The surface this nanobody covers is made up of part of a helix, a stretch of strand and some loop residues. It belongs to a SPOR domain-containing protein from an unclassified Symploca, and the sequence shown may be just one domain of that protein. All structures and binding outcomes here are computed, and none is measured.

Target sequence: MNELERQVYLQRLCPWCLIKPLPNMQRTVVGRFRTQNDAEGHMRALHSLMPTNNYIVVFDPAPNQGETSL

Starting nanobody (VHH): QVQLQESGGGLVQAGGSLTLSCAVSGLIGSIVAMGWFRQAPGKEREFVAAIFRSTGSTYYTDSVKGRFTISRDNAKNTVFLQMNSLKPEDTAVYYCAAVIELYDEETGRPILELYWGQGTQVTVSS

Here is the predicted structure of the unmutated complex.
């Protein structure tokens, strides 16, 4: 198994993706979580700390390895 | 009830370093995240850094990235802020904060509460 295939496999273990949207439809991946509950709990805590920042949770089980930071 | 006590503030020359500490007591098992905020004279309190208990994930405001590091001890009762390459713009009262998860006994829904320390003054002279 090459390194790219290994990284895709590991990302499938944590398919719940926490994203910070940026201007001009860009995004930054903040973290990945194994379950939706973990991702959403983390998101709620971030909103407590930084209430003006927007975070979203998306299901992304097989992200492209060449995906640029959004 | 949670109590937060900061220490480590003081006067330091620009380019210098300080380490802030925050000791936590009460409701320790309910802590989701801990962090630091700061308030300069005439400005609103702003987020500086946070660390999450379960994941160890850290977050920083842009103006401190690469200069400040948040950490906690193995007992998880103390959080630290290492401040390096300090600038006069970092002068502020620094507050420790904790995000506590509580449950509404009537609905069973989680409620997140922020608790604050009393603050410690950091002054950076040029």
């Amino acid at each position: 198994m090459n390194e790219l295939e290994r990284q895709v496999y590991l990302q499938r273990l944590c398919p719940w993706c926490l994203i910070k949207p940026l201007p001009n439809m860009q995004r930054t991946v903040v973290g990945r979580f194994r379950t939706q509950n973990d991702a959403e709990g983390h998101m709620r805590a971030l909103h407590s700390l930084m209430p003006t920042n927007n975070y979203i949770v998306v299901f992304d089980p097989a992200p492209n390895q060449g995906e640029t930071s959004l | 009830q949670v109590q937060l006590q900061e220490s480590g503030g003081g006067l330091v020359q620009a380019g210098g370093s300080l380490t802030l500490s925050c000791a936590v007591s009460g409701l320790i098992g309910s802590i989701v995240a801990m962090g630091w905020f700061r308030q300069a004279p005439g400005k609103e309190r702003e987020f500086v850094a946070a660390i999450f208990r379960s994941t160890g994930s850290t977050y920083y405001t842009d103006s401190v990235k690469g200069r400040f590091t948040i950490s906690r001890d193995n007992a998880k009762n103390t959080v630290f802020l290492q401040m390096n390459s300090l600038k006069p713009e970092d002068t502020a009262v620094y507050y420790c904060a904790a995000v506590i998860e509580l449950y509404d006994e009537e609905t069973g829904r989680p409620i997140l509460e922020l608790y604050w320390g009393q603050g410690t003054q950091v002054t950076v002279s040029s």

Residues are numbered sequentially along each chain, without an antibody numbering scheme. Every replacement is in the binder. Each variant is built on and compared with the template, the best design up to that point.

## Variant 1: Y59A

Y59, in the binder's CDR2, lies against the target's V30, H42 and L46 and hydrogen-bonds to H42. What does Y59A do to the interaction?

Prediction: It is expected to loosen it greatly, and no reliable complex emerges. Alanine probably leaves the hydrophobic V30 and L46 uncovered, and its side chain cannot hydrogen-bond. The starting design remains the template.

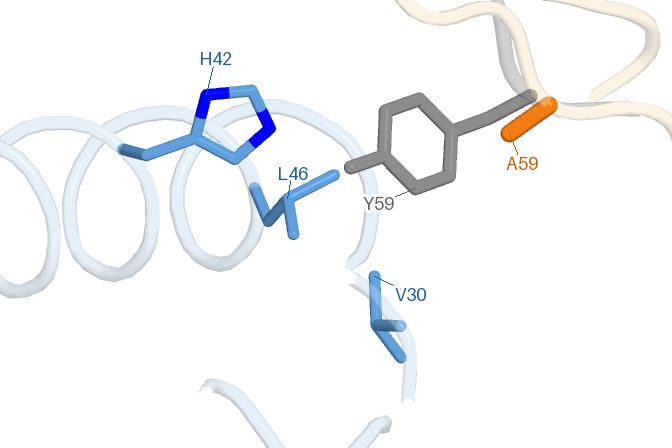
Y59A laid onto the earlier design's pose near target V30, H42 and L46, with the old side chain gray, the new one orange and target residues blue. Only one of the repeated predictions is pictured each time, with dashes for its possible hydrogen bonds; only those that persist from model to model count as bonds in the text.

## Variant 2: V32I/F52L/L114V

The binder's F52 (CDR2) rests on target H42, A45, L46 and L49. V32 (CDR1) grazes target A45, and L114 (CDR3) grazes target S48 and L49. How would binding shift with V32I/F52L/L114V?

Prediction: It would likely weaken sharply, with no dependable placement of the binder. Losing the broad ring of F52 is a plausible cause, though the three replacements cannot be separated. None is kept.

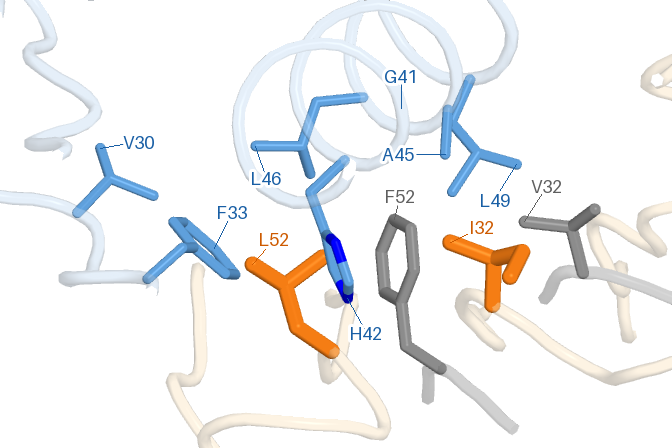
F52L and V32I, with target residues including H42, A45, L46 and L49.

## Variant 3: A33V/Y59I/L102I

A33 (CDR1) just reaches target L49, Y59 covers target V30, H42 and L46, and L102 (CDR3) has no lasting contact. If we introduce A33V/Y59I/L102I, should we expect the binder to improve?

Prediction: Yes, improvement is expected. V33 presses on target A45 and L49, I59 keeps V30 and L46 but leaves H42, and I102 stays clear. The pose shifts: binder S54 now hydrogen-bonds to H42, V32 settles on A45, F52 trades A45 and L49 for L18, and F47 loses L49. A closer hydrophobic fit may explain the gain, though no single replacement can be credited. This variant becomes the template.

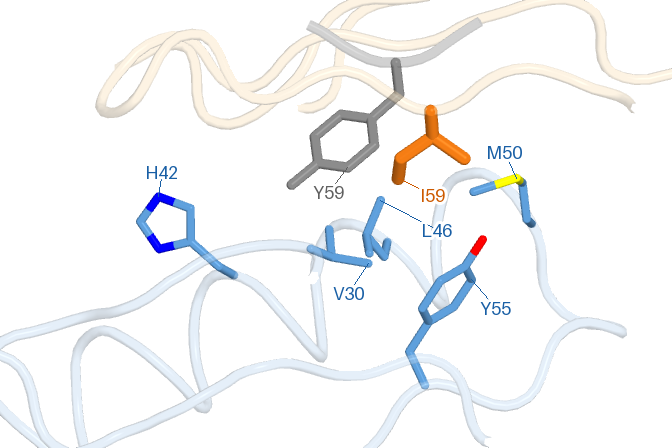
Y59I, with target V30, H42, L46, M50 and Y55.

## Variant 4: S57D/A97L/L112G

S57 (CDR2) hydrogen-bonds to the backbone of target V30. In CDR3, A97 brushes target L49 and L112 lies on target R44 and A45. What does S57D/A97L/L112G do to the interaction?

Prediction: It should loosen it severely, and the binder finds no convincing position. A charge beside V30, crowding near L49 or a more flexible CDR3 could each contribute. The template stands.

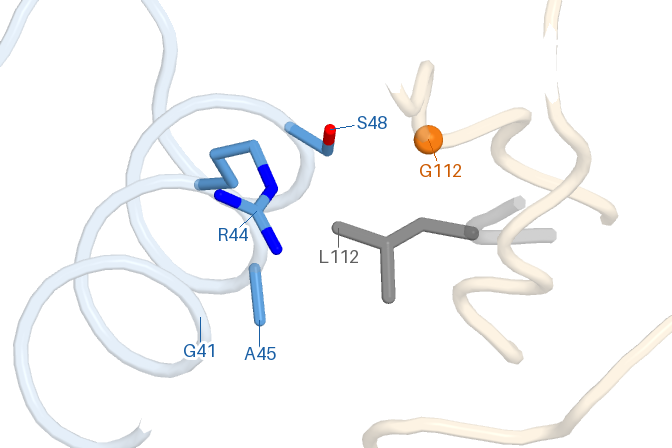
L112G, with target G41, R44, A45 and S48.

## Variant 5: E106R/I111V/L114R

In CDR3, E106 and I111 make no stable contact, while L114 skims target S48 and L49. How would binding shift with E106R/I111V/L114R?

Prediction: It would probably not shift. R114 lies against target L49 and hydrogen-bonds to its backbone, while R106 and V111 stay off the target. The cost of taking arginine out of water may cancel what it gains. The template is unchanged.

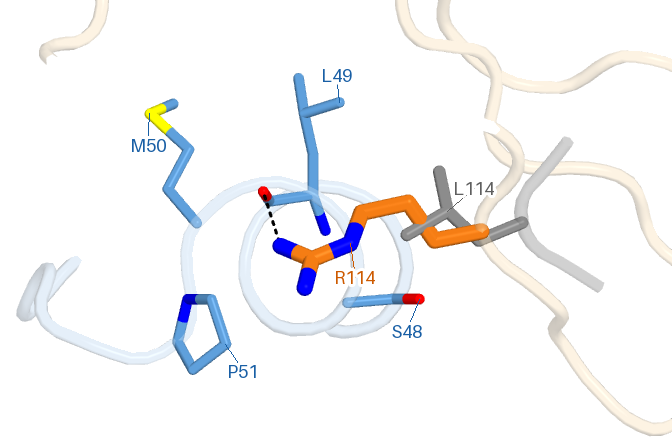
L114R, with target S48, L49, M50 and P51.

## Variant 6: T55D

T55, in CDR2, only lightly touches the target's R32 and F33. Should we expect T55D to improve the binder?

Prediction: No, expect a steep decline, with no trustworthy complex. Such light contacts do not explain so large an effect, although an uncompensated negative charge may be unwelcome here. The template keeps T55.

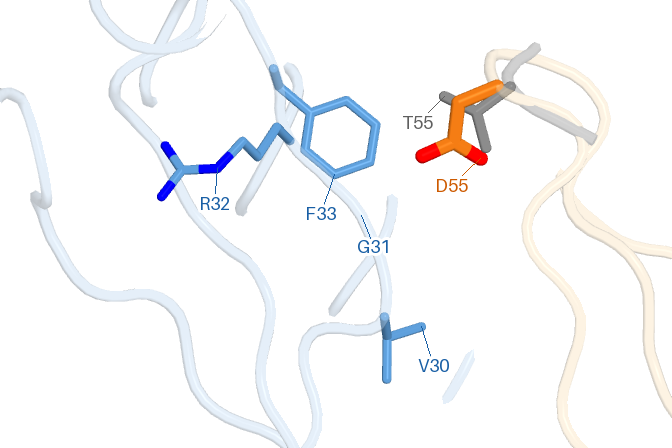
T55D laid onto the earlier design's pose, with target V30, G31, R32 and F33.

## Variant 7: A50I/F52D/S54Y

In CDR2, A50 grazes target L49, F52 sits against target L18, V30, H42 and L46, and S54 hydrogen-bonds to H42. What does A50I/F52D/S54Y do to the interaction?

Prediction: It is expected to loosen it drastically, leaving no credible pose. Aspartate is a poor chemical match for the largely hydrophobic surroundings of F52, but the two bulkier replacements may also interfere. All are dropped.

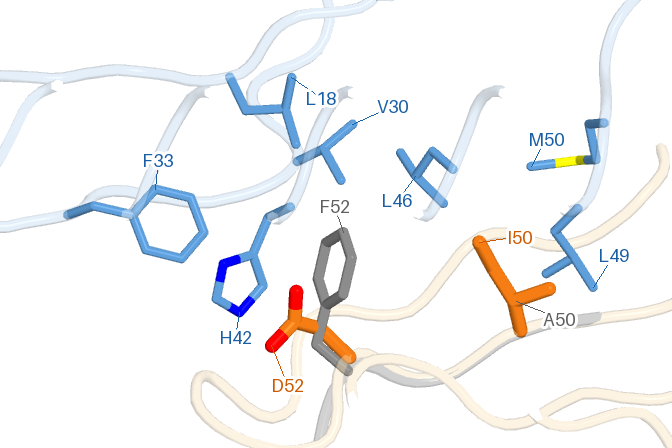
F52D and A50I laid onto the earlier design's pose, with target residues including V30, H42, L46 and L49.

## Variant 8: S54R

The binder's S54 forms a hydrogen bond with target H42. How would binding shift with S54R alone?

Prediction: It would likely weaken. R54 gives up that bond and forms a salt bridge with target D38. Water competes for charged groups, so the new pairing may not repay the loss and the cost of fixing a long side chain in place. S54 stays.

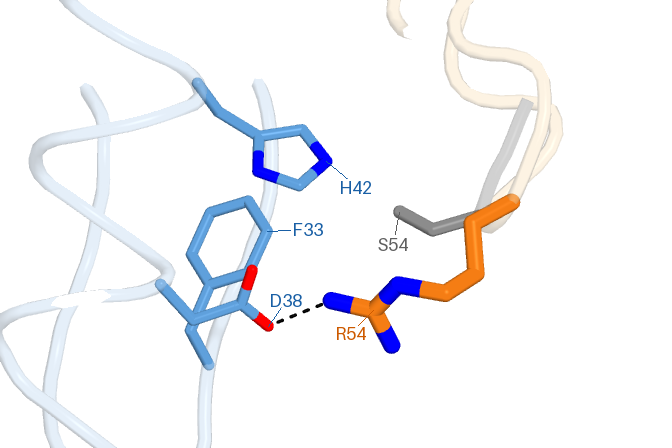
S54R, with target F33, D38 and H42.

## Variant 9: S54R/T55D/L114R

S54 bonds to target H42, T55 brushes target R32 and F33, and L114 brushes target S48 and L49. Should we expect S54R/T55D/L114R to improve the binder?

Prediction: No, expect no meaningful change. R54 pairs with target D38, and D55 hydrogen-bonds to H42 while sitting near the like charge of D38. R114 bonds to the backbone of target L49 and lies along L49 and P51, and several other contacts rearrange.

S54R and T55D are each predicted to hurt alone, so they may compensate here, with R54 offsetting the acidic pair and D55 restoring a bond to H42. R114 could also help. The template stands.

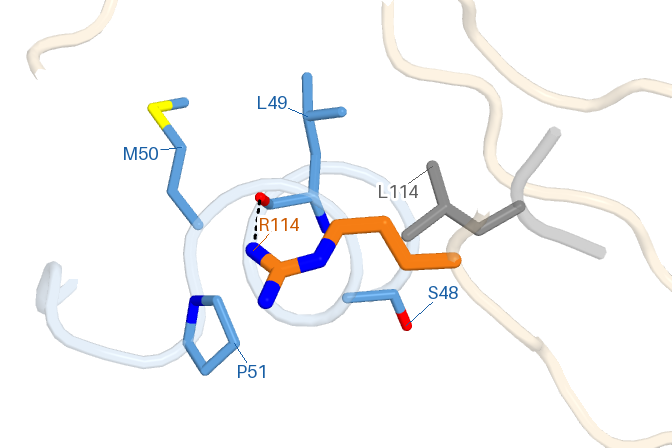
L114R, with target S48, L49, M50 and P51.

## Variant 10: F52A

The ring of binder F52 spans target L18, V30, H42 and L46. What does F52A do to the interaction?

Prediction: It should loosen it greatly, and no reliable complex forms. This single replacement isolates the ring, whose removal probably opens a gap between the target's strand and helix. It also fits the predicted losses in the variants carrying F52L and F52D. F52 stays.

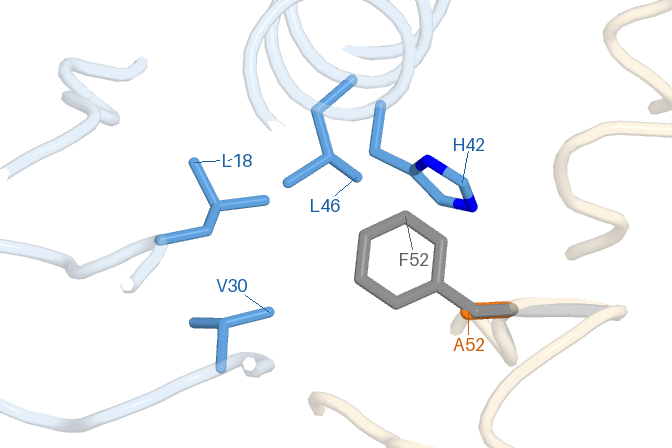
F52A laid onto the earlier design's pose, with target L18, V30, H42 and L46.

## Variant 11: I59V

The binder's I59 nestles against target V30 and L46. How would binding shift with I59V?

Prediction: It would likely weaken sharply, with the binder's placement becoming uncertain. Valine is only one carbon smaller, so reach may matter: tyrosine and isoleucine both span these target residues, whereas alanine and valine may fall short. The template keeps I59.

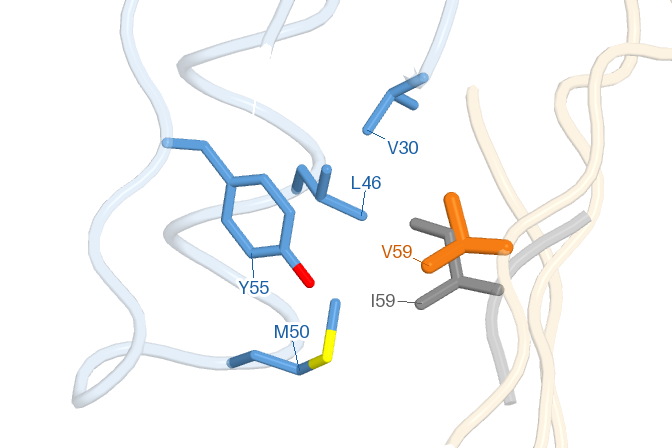
I59V, with target V30, L46, M50 and Y55.

## Variant 12: V99N

V99, in CDR3, lies against A45, S48 and L49 of the target helix. Should we expect V99N to improve the binder?

Prediction: No, expect a large decline and no dependable pose. Asparagine is close to valine in size, but its polar amide is probably ill suited to the hydrophobic A45 and L49. V99 is retained.

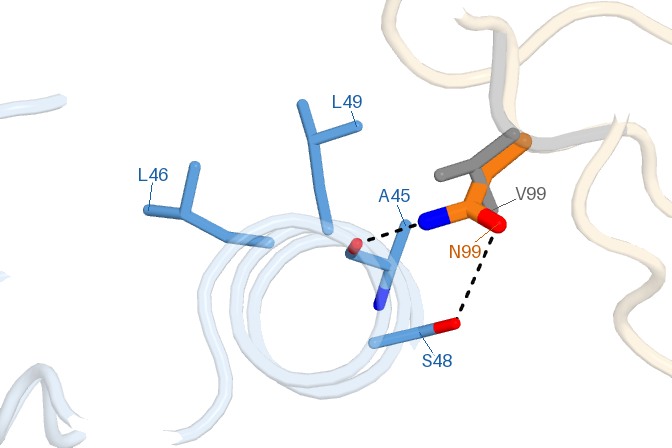
V99N, with target A45, L46, S48 and L49.

## Variant 13: E106R

The binder's E106 has no persistent contact with the target. What does E106R alone do to the interaction?

Prediction: Nothing notable; the interaction is expected to hold. R106 also stays clear, which probably explains why reversing the charge matters so little. It is not carried forward.

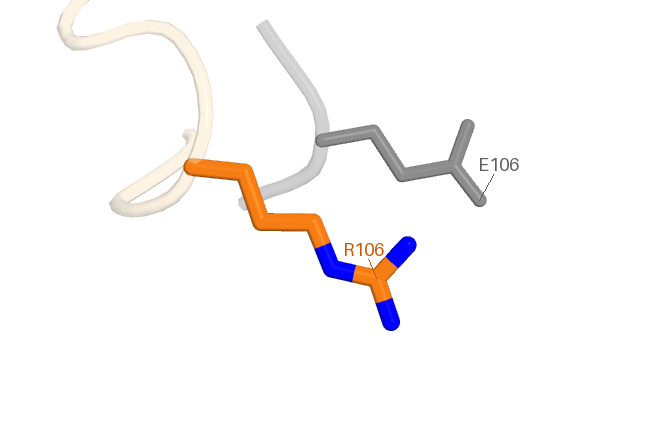
E106R, with no target residue close enough to draw.

## Variant 14: S57I

The binder's S57 hydrogen-bonds to the backbone of target V30. How would binding shift with S57I?

Prediction: It would probably strengthen. I57 gives up that bond and lies against target V30 and F33, and covering these hydrophobic side chains seems to be worth more. Binder T55 takes over the H42 hydrogen bond from S54, F37 gains target M50, F52 leaves L18, and L112 moves from A45 to S48. This variant becomes the template.

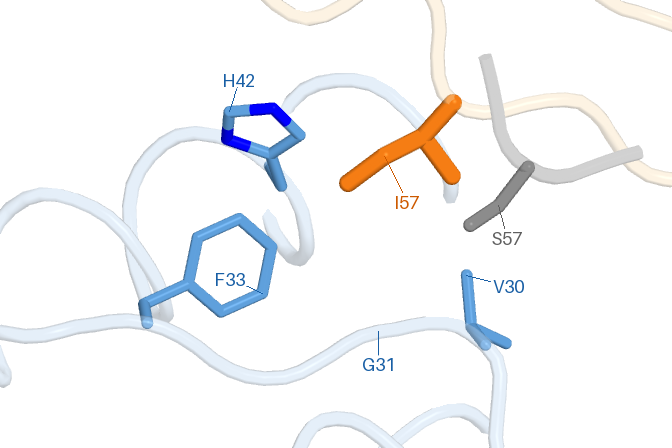
S57I, with target V30, G31, F33 and H42.

## Variant 15: R53L

R53 sits in CDR2 beside F52 but makes no steady contact with the target. Should we expect R53L to improve the binder?

Prediction: No, expect no meaningful change. L53 does not engage the target either, so its hydrophobic surface presumably has nothing to cover. The template keeps R53.

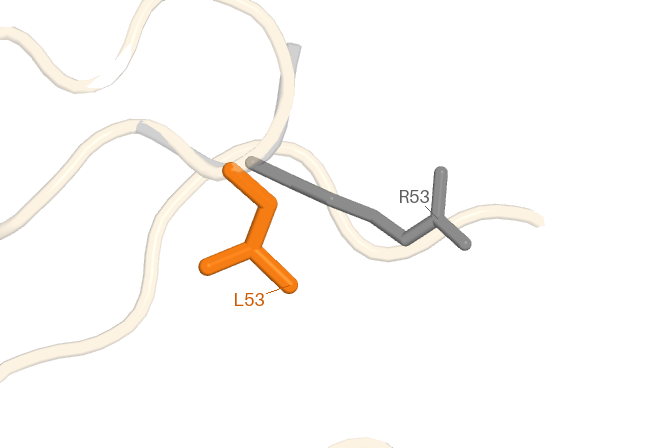
R53L, with no target residue near enough to show.

## Variant 16: L112D

The binder's L112 now leans on target R44 and S48. What does L112D do to the interaction?

Prediction: Nothing notable; the interaction should hold. D112 only grazes target R44, A45 and S48, and binder V33 loses A45. These polar neighbours may tolerate a charge, though no salt bridge to R44 appears. L112 stays.

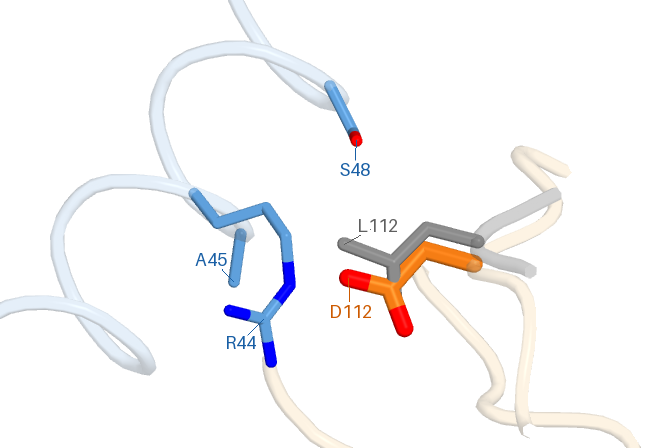
L112D, with target R44, A45 and S48.

## Variant 17: L114I

In the template, L114 rests on target L49. How would binding shift with L114I?

Prediction: It would probably not shift. I114 makes the same contact. As arginine is also tolerated here in combinations, the position seems to need no exact shape. The template is unchanged.

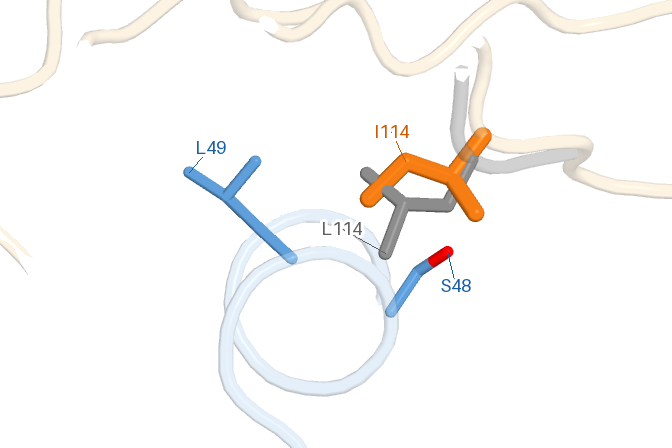
L114I, with target S48 and L49.

## Variant 18: T55D/I59Y/E106R

T55 hydrogen-bonds to target H42, I59 covers target V30 and L46, and E106 is out of contact. Should we expect T55D/I59Y/E106R to improve the binder?

Prediction: No, expect a large decline. D55 and Y59 both hydrogen-bond to H42, Y59 still covers V30 and L46, and R106 stays clear. Binder F52 gains target A45 and I57 gains H42, but V32 loses A45 and V33 loses both A45 and L49. Either CDR1 slipping off the helix or the charge of D55, with no R54 beside it, could be responsible. None of the replacements is kept.

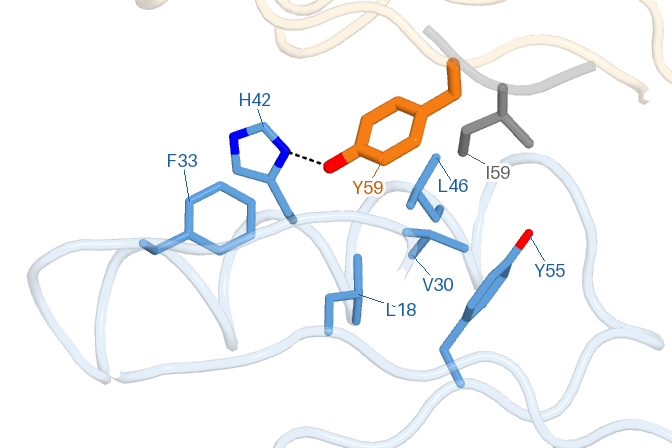
I59Y, with target residues including V30, H42 and L46.

## Variant 19: T55V/I57F/V99S

T55 bonds to target H42, I57 lies on target V30 and F33, and V99 lies on target A45, S48 and L49. What does T55V/I57F/V99S do to the interaction?

Prediction: It is expected to loosen it greatly. V55 meets target F33, binder S54 resumes the bond to H42, and F57 touches V30 and G31 but not F33. S99 keeps A45 and hydrogen-bonds to S48, but loses L49. Exposing L49 would fit the V99N result, although the other replacements may share responsibility. The template stands.

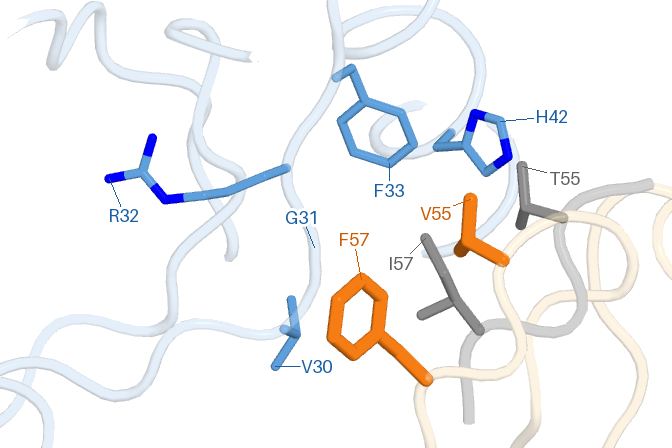
I57F and T55V, with target V30, G31, R32, F33 and H42.

## What this target wants

The best design is variant 14, carrying A33V/S57I/Y59I/L102I. It is predicted to bind far better than the starting design, and its interface is modelled with moderate confidence.

Final sequence: QVQLQESGGGLVQAGGSLTLSCAVSGLIGSIVVMGWFRQAPGKEREFVAAIFRSTGITIYTDSVKGRFTISRDNAKNTVFLQMNSLKPEDTAVYYCAAVIEIYDEETGRPILELYWGQGTQVTVSS

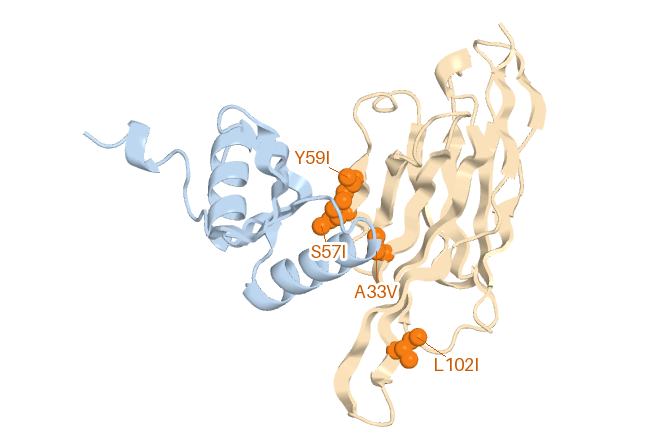
The whole final complex, with the target pale blue, the binder pale orange and side chains that differ from the start as orange spheres.

The predictions favor hydrophobic coverage of the target's strand and helix. In the binder's CDR2, that means an aromatic F52 against target H42 and L46, I57 over V30 and F33, and a side chain at 59 long enough to span V30 and L46, as isoleucine is. Target A45 and L49 suit compact nonpolar partners, namely V99 and probably V33, with V32 alongside. Framework residues F37 and F47 cover target M50. Both improved designs also offer H42 a hydrogen bond from a small neutral residue, S54 or T55.

The predictions argue against shrinking binder position 52 or 59, making 99 polar, or introducing R54 or D55 alone. Positions 53, 106, 112 and 114 tolerate some replacements without predicted gain. A new salt bridge or hydrogen bond is not enough by itself, and the modelled interface fares best when closely fitting nonpolar side chains stay in place.